Reshaping a nanobody against a bacterial peroxiredoxin

Our starting design is a nanobody modelled against a peroxiredoxin from the Terrabacteria group.

Target: MTGKAVISLTTGLEDPERVTVAFLVAVGAAEEGRPTLMFLTKEAVRLVVPGTATGTACTGCPPLETLMKRYRAAGGTYLACPICVDAKGLDGTGFIDGAEVGGTVPMWRWIGDEGATTFSY

Starting nanobody: QVQLVESGGGLVQSGDSLRLSCTASGRDFRFNLMGWYRQAPGKRRELVADIFLFGTTLYADSVKGRFTISRDNTKDTVYLQMNSLKPEDTAVYYCNAVASRDDEEYWGKGTQVTVSS

Structure prediction before any mutation:
Amino acid sequence: MTGKAVISLTTGLEDPERVTVAFLVAVGAAEEGRPTLMFLTKEAVRLVVPGTATGTACTGCPPLETLMKRYRAAGGTYLACPICVDAKGLDGTGFIDGAEVGGTVPMWRWIGDEGATTFSY
Amino acid sequence: QVQLVESGGGLVQSGDSLRLSCTASGRDFRFNLMGWYRQAPGKRRELVADIFLFGTTLYADSVKGRFTISRDNTKDTVYLQMNSLKPEDTAVYYCNAVASRDDEEYWGKGTQVTVSS
């Protein structure tokens, strides 16, 4: 029994509260020992560029960089959609630790036959 | 044209080790995912192990702790180290690669691994 989680995040820092909520959910899953993947599309792919999260803390929110450090320390991973990465002029070679590039085929491979609890933001 | 060429299969005894390799050629794009699947007679093809471009790995539960996947991105080559082999590991092992641009999948022709008791 794997108890995997996938958090689909399409929003970047144009809505830092939504991003923060997505990371709170992801941290919660990973810290309970669930294999956890954040599938990043649209503006969210920028979140795995080093430095992007620095200084982000919406009113009443934990700092985003702190949540991202907790997420990775708990074994959390990211998959950034290559179409979106290309559209933003990125190539993935400088992404933060734990980030991979791949679309829906690698995402479904990650989920596998066991399935996953999914959340969308 | 992408071609995936497997090597390293063979006949071994239970408890032995084998190392499979698979080299991709024919494209200047990277493969975000490379891996190994296997198919025994009368069974469906199943995942053995996958490895992402930057090193994240996936394993079938049946091989965890016994098999190790790795890749050499300078040679576009993926390896599967198979230790403590069991008769249940007997199958044709297929190399798989997923292209960076369109998630297009490529498959090798397969290499036979036979584990006798």
């Amino acid at each position: 029994m794997t108890g995997k989680a996938v958090i689909s995040l399409t929003t970047g820092l144009e809505d830092p509260e939504r991003v923060t909520v997505a990371f709170l959910v992801a941290v919660g899953a990973a810290e309970e020992g669930r294999p956890t993947l954040m599938f990043l599309t649209k503006e969210a792919v920028r979140l795995v560029v080093p430095g992007t999260a620095t200084g982000t803390a919406c009113t009443g929110c934990p700092p985003l960089e702190t949540l991202m450090k907790r997420y990775r320390a708990a074994g959390g991973t990211y998959l950034a959609c290559p179409i979106c990465v290309d559209a933003k002029g990125l190539d993935g070679t400088g992404f933060i630790d734990g980030a991979e590039v791949g679309g829906t085929v690698p995402m479904w491979r990650w989920i596998g036959d066991e399935g996953a609890t999914t959340f969308s933001y | 044209q992408v071609q995936l060429v497997e090597s390293g299969g063979g006949l071994v005894q239970s408890g032995d080790s084998l190392r499979l390799s698979c080299t991709a050629s024919g494209r200047d794009f990277r493969f975000n995912l490379m891996g190994w699947y296997r198919q025994a007679p009368g069974k469906r093809r199943e995942l053995v192990a996958d490895i992402f471009l930057f090193g994240t790995t996936l394993y079938a539960d049946s091989v965890k702790g016994r098999f190790t996947i790795s890749r050499d991105n300078t040679k576009d080559t993926v390896y599967l180290q198979m230790n403590s082999l069991k008769p249940e590991d007997t199958a044709v092992y297929y190399c798989n690669a997923v292209a960076s641009r369109d998630d297009e999948e490529y498959w090798g022709k397969g290499t036979q691994v036979t584990v006798s008791s």

Numbering runs sequentially along each chain. The nanobody's CDR2 hydrogen-bonds to Glu100 on a target strand, while Asp103 in CDR3 meets the target backbone at Gly103, Thr104 and Val105, where a helix begins. Along that helix, nanobody Leu33, Phe52, Leu58 and Val98 cover target Val105, Pro106, Arg109 and Trp110. Nanobody Tyr37 and Asn96 hydrogen-bond to that arginine, and the binder's Glu105 forms a salt bridge with it.

All structures and effects here come from computer prediction, not measurement. Each candidate is made from the incumbent, the best design so far, and compared with it.

1. G55R ranks higher and becomes the incumbent. In CDR2, Gly55 has a backbone hydrogen bond to target Glu100, whereas arginine makes no steady contact. The pose shifts: nanobody Phe52 leaves target Leu79 and Glu100 for Trp110, and Asn32 hydrogen-bonds to the target's Val101 backbone. The benefit is probably indirect.

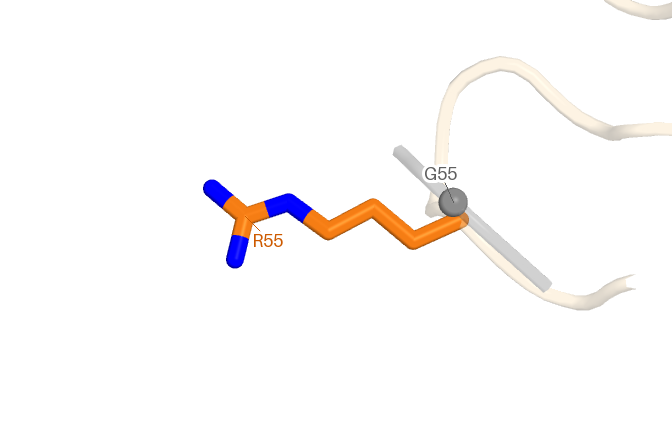
G55R with the old binder laid onto the new pose, the old side chain gray and the new orange; target residues, blue in close-ups, are too distant to appear. The close-ups each come from a single predicted structure, whose polar contacts are dashed; only those that persist from model to model count as bonds in the text.

2. With F54N+V98I+S100Y, the modelled interface deteriorates sharply. The incumbent's Phe54 lies across target Thr77, Leu79, Gly98 and Glu100, its Val98 touches Val105, and its Ser100 hydrogen-bonds to Glu100. Losing the broad aromatic ring could be costly, but no reliable pose emerges to show what changes.

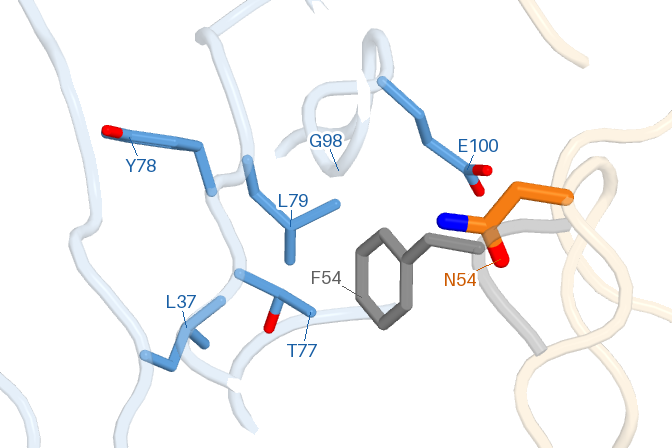
F54N near target Thr77, Leu79, Gly98 and Glu100.

3. R30N+F52M+T56F ranks far lower. Asn30 gives up arginine's contact with target Thr93, and flexible Met52 keeps Trp110 but loses Pro106. Phe56 packs on target Trp110, which threonine only grazes, while nanobody Phe54 leaves Leu79 and Asp50 loses a salt bridge to Arg109. These losses may outweigh the new aromatic contact.

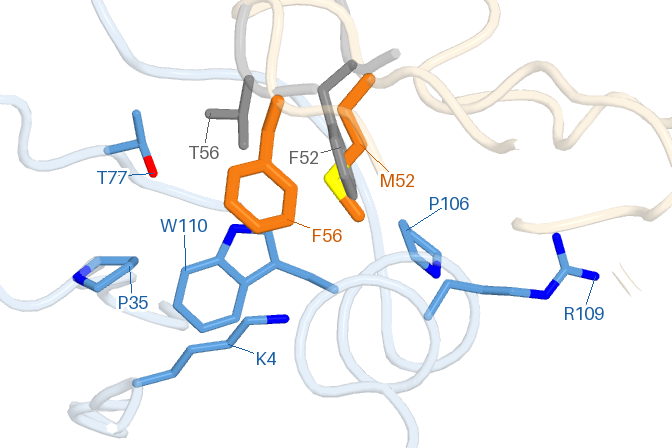
F52M+T56F near target Pro106, Arg109 and Trp110.

4. For N32V+L53S+V98I, predicted affinity rises, and all three edits carry forward. In CDR1, Val32 trades asparagine's hydrogen bond to target Val101 for packing on Glu100, keeping Pro106. Ser53 replaces leucine's packing on target Glu100 with a hydrogen bond, a natural role for a hydroxyl. Ile98 stays on target Val105, and nanobody Ser100 now bonds to the Val101 backbone. No single edit can claim the gain.

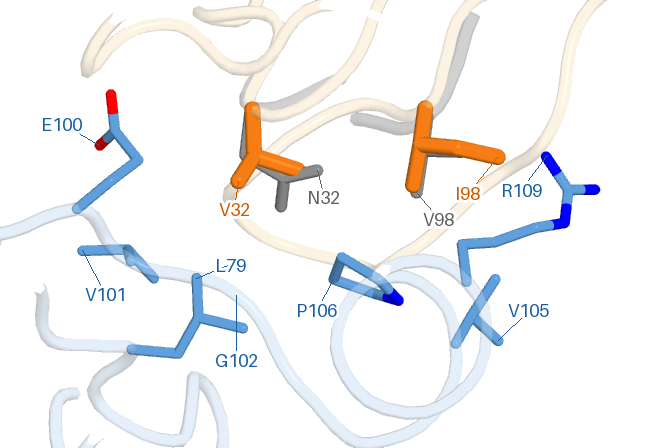
N32V+V98I near target Glu100, Val101, Val105 and Pro106.

5. V32N+S53L+R101E is predicted to destabilize the complex greatly. Asn32 regains its bond to target Val101, and Leu53 meets Glu100 through backbone and packing. However, nanobody Arg30 loses a salt bridge to Glu100, and Phe54 leaves target Thr77 and Leu79. Binder position 101 stays peripheral, so the two reversions are the likelier cause.

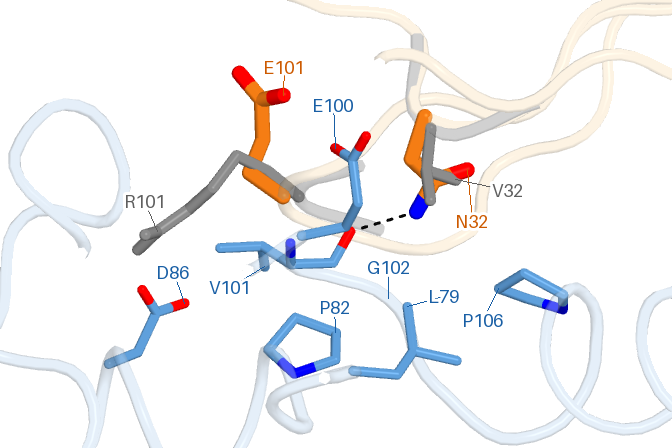
V32N+R101E near target Pro82, Asp86, Glu100 and Pro106.

6. With R55G+L58I+R101E, the modelled interface improves, giving a new incumbent. Ile58 packs against target Trp110, which leucine only brushes, and nanobody Arg30 picks up Thr93. Neither residue at 55 makes steady contact, and position 101 remains marginal. Isoleucine's fit against the ring is a plausible contributor, though not tested alone.

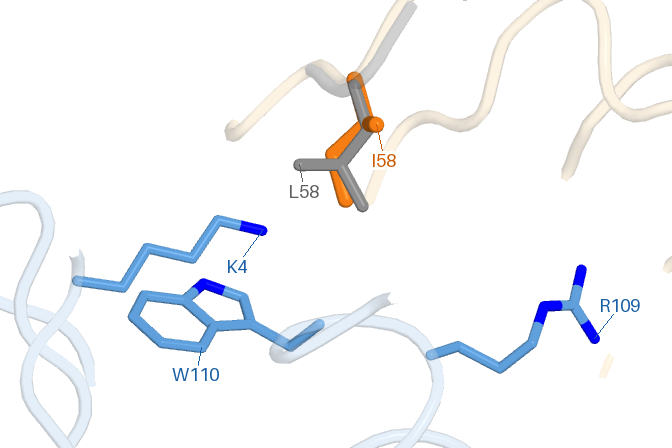
L58I near target Lys4, Arg109 and Trp110.

7. T56V leaves predicted affinity essentially unchanged, so Thr56 stays. Both similarly shaped side chains merely skim target Thr77 and Trp110, suggesting that the hydroxyl contributes little.

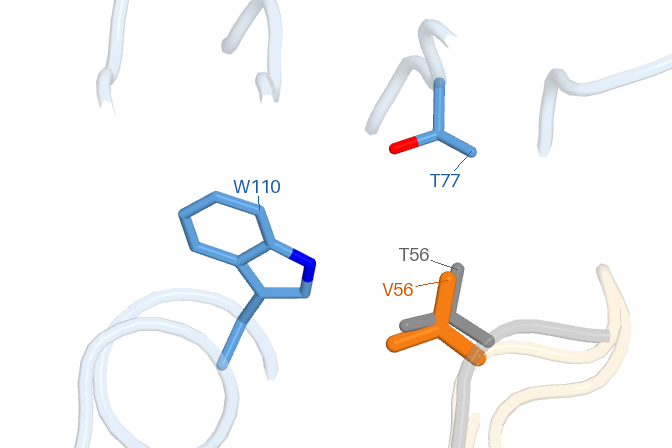
T56V near target Thr77 and Trp110.

8. T56L ranks lower. Leucine only grazes target Trp110, and nanobody Phe54 loses Leu79, as it does in the candidate carrying Phe56. Side chains larger than threonine or valine may disturb this part of CDR2.

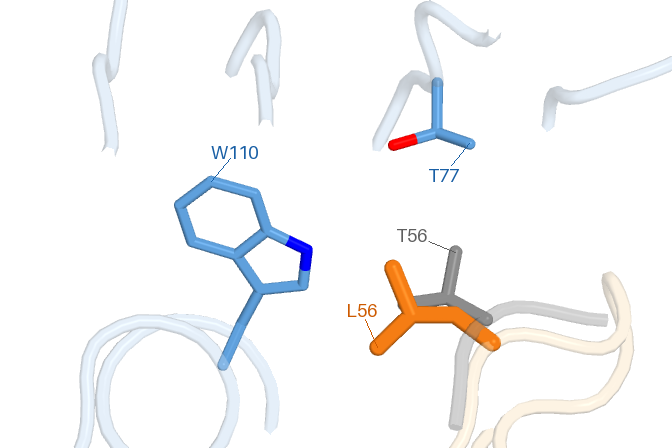
T56L near target Thr77 and Trp110.

9. Predicted affinity falls steeply with I58L+S100G+D103N. Leu58 loosens the contact with target Trp110, and Gly100 loses serine's bond and packing at Val101. Neutral Asn103 bonds to the target backbone only at Val105, where aspartate also reaches Gly103 and Thr104. Several anchors weaken together, so the blame cannot be divided.

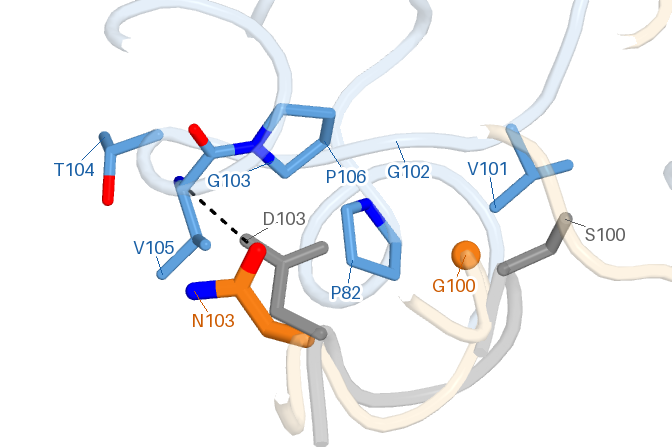
D103N+S100G near target Val101, Gly103, Thr104 and Val105.

10. D103V is predicted to destabilize the complex. Valine makes no steady contact where aspartate bonds to the target's Gly103, Thr104 and Val105 backbone. The start of a helix exposes backbone NH groups, which a carboxylate can cap and a hydrocarbon cannot. That probably explains this isolated loss.

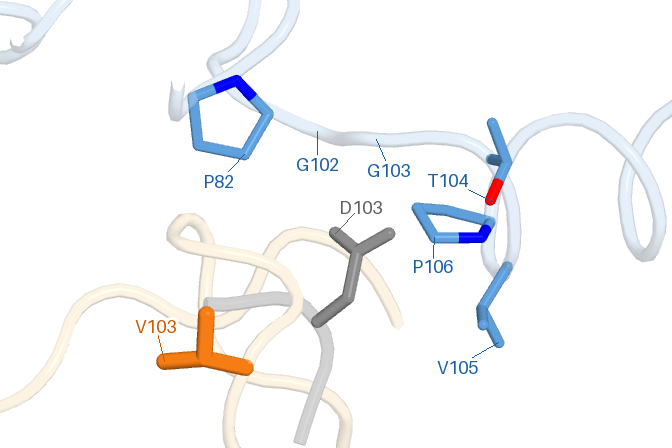
D103V near target Gly103, Thr104, Val105 and Pro106.

11. With R30L, predicted affinity decreases. Leucine touches target Glu100 but forfeits arginine's salt bridge to it and the packing on Thr93. This CDR1 position appears to benefit from both reach and positive charge.

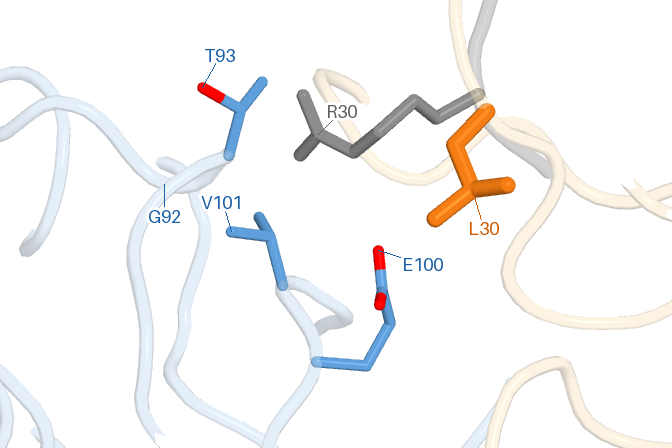
R30L near target Thr93 and Glu100.

12. R30Y+I98H+E101L ranks much lower. Tyr30 likewise replaces the salt bridge to target Glu100 with packing. His98 adds target Pro106 to isoleucine's Val105 contact, and the previously marginal position 101 now reaches Val101. But nanobody Asp103 loses its bonds to target Gly103 and Thr104, so extra packing seems a poor exchange for polar anchors.

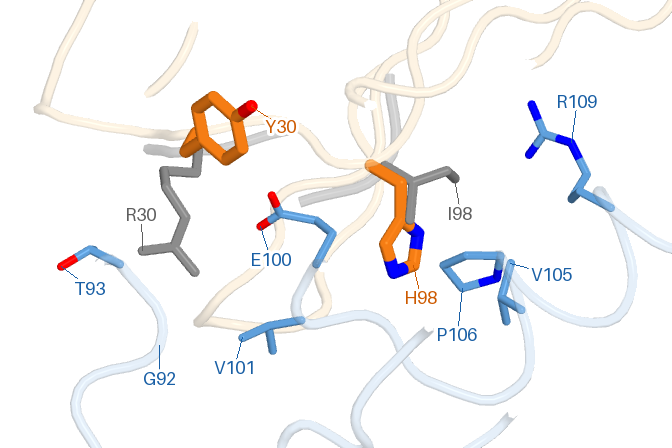
I98H+R30Y near target Thr93, Glu100, Val105 and Pro106.

13. The modelled interface deteriorates markedly with F52Y+S53L+E101Y. Tyr52 bonds to the target's Pro106 backbone and gains Leu79 and Glu100, but loses phenylalanine's Trp110 contact. Leu53 can bond to target Glu100 only through backbone, and Tyr101 engages Asp86. The pose shifts, with nanobody Arg30 switching from Glu100 to Asp86, apparently a less favorable arrangement.

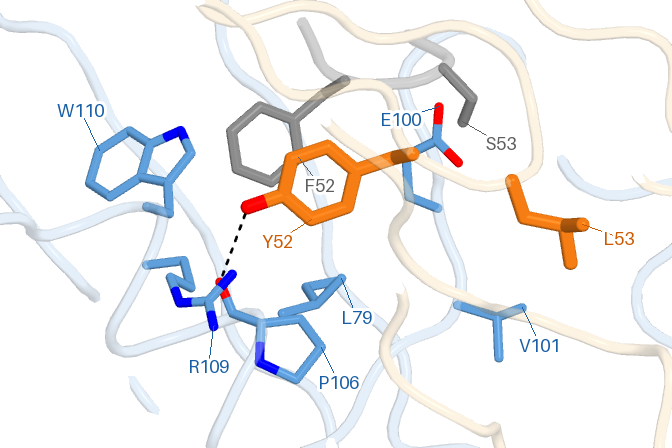
F52Y+S53L near target Leu79, Glu100, Pro106 and Trp110.

14. For R30G+L33R+D103Q, predicted affinity drops sharply. Gly30 loses both of arginine's contacts. Arg33 keeps leucine's packing on target Arg109 but brings two positive charges together, and nanobody Asn96 loses its bond there. Gln103 bonds to target Val101 and Gly103, leaving the first helical residues. Any of these could hurt.

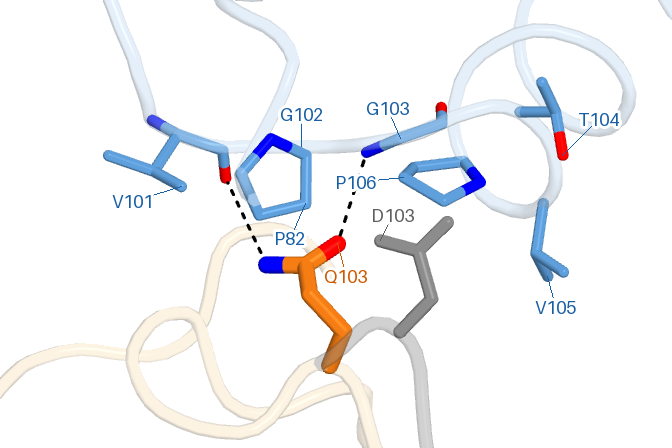
D103Q near target Pro82, Val101, Gly103 and Val105.

15. R30N+V32I+I58T ranks far lower. Asn30 loses target Thr93 and Glu100, and small, polar Thr58 loses Trp110. The larger Ile32 adds target Leu79 to valine's contacts, but nanobody Phe54 leaves Leu79 and Gly98, and Ser53 loses its Glu100 bond. Crowding may compound the direct losses.

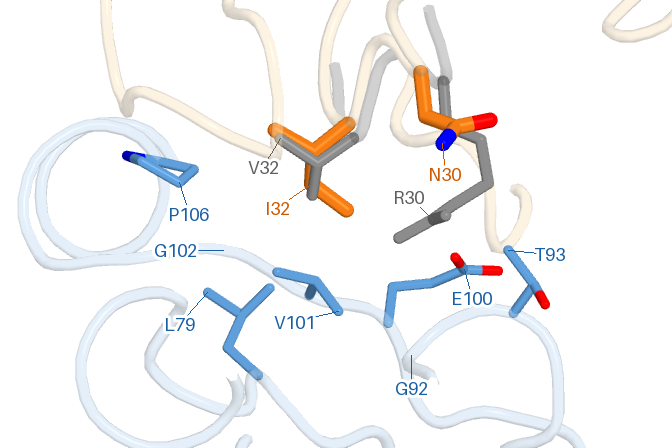
V32I+R30N near target Leu79, Thr93, Glu100 and Pro106.

16. V32P+S53L+I58Q is predicted to destabilize the complex substantially. Pro32 touches target Gly102 instead of Glu100 and Pro106, Leu53 removes the hydroxyl beside Glu100, and Gln58 still packs on Trp110. The pose shifts, and nanobody Arg30 again turns to target Asp86. Rigid proline may reshape CDR1, though its effect is not isolated.

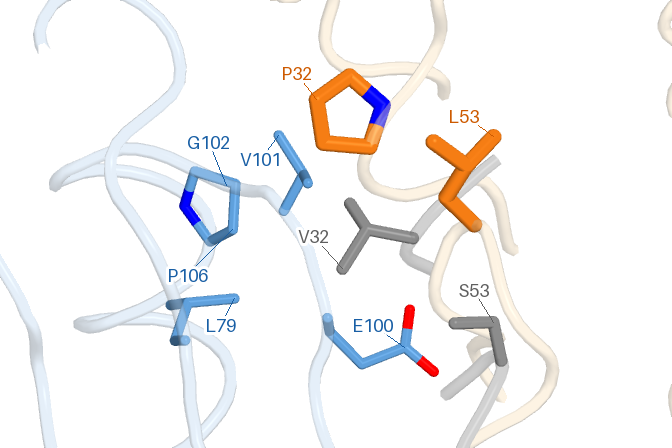
V32P+S53L near target Glu100, Gly102 and Pro106.

17. With V32L+F52L+D103L, predicted affinity falls heavily. The edits alter both Val32 and Phe52, which pack on target Pro106, and remove the carboxylate at the helix start. The placement is too uncertain to assign new contacts.

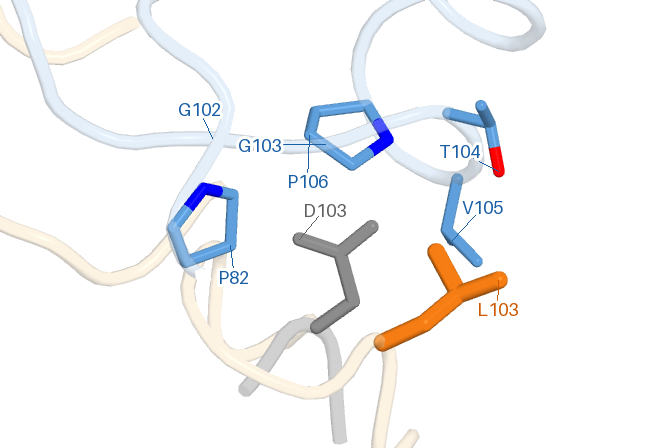
D103L laid onto the earlier design's pose, near target Gly103, Thr104 and Val105.

The best design is candidate 6, which ranks far higher than the start and has a confidently predicted interface. Its net edits are N32V+L53S+L58I+V98I+R101E, with position 55 back at glycine.

Final nanobody: QVQLVESGGGLVQSGDSLRLSCTASGRDFRFVLMGWYRQAPGKRRELVADIFSFGTTIYADSVKGRFTISRDNTKDTVYLQMNSLKPEDTAVYYCNAIASEDDEEYWGKGTQVTVSS

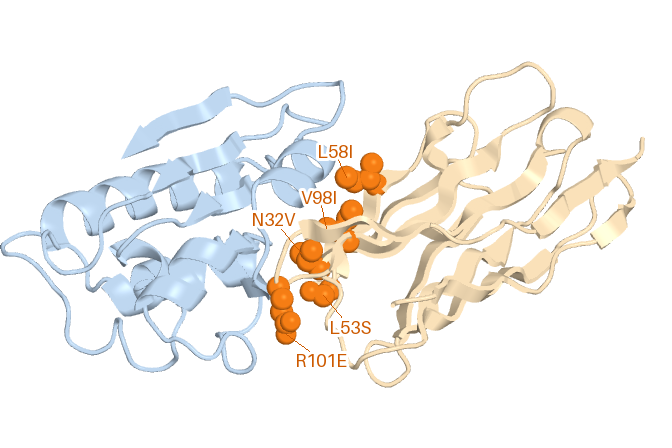
The final complex, with the target pale blue, the binder pale orange and side chains that differ from the start as orange spheres.

So what does this target want? The predictions favor two charged anchors on the binder, each supported by a single edit: Asp103 capping the target helix, and Arg30 pairing with target Glu100. Nanobody Ser53 and Ser100 offer small polar side chains at target Glu100 and Val101, while Tyr37, Asn96 and Glu105 surround Arg109 with hydrogen-bonding and acidic partners.

For packing, the predictions favor Phe54 over the target's Leu79 strand, Phe52 across Pro106 and Trp110, and Leu33 against Arg109. Branched hydrophobic residues complete the fit: binder Val32 on target Pro106, Ile58 on Trp110 and Ile98 on Val105. These preferences are less certain, because their edits come in groups.

The predictions argue against replacing either charged anchor with a hydrophobic residue, or enlarging binder position 56 beyond threonine or valine. More tentatively, they disfavor positive charge beside target Arg109, and new contacts gained at the expense of the bonds to Glu100 and the helix start.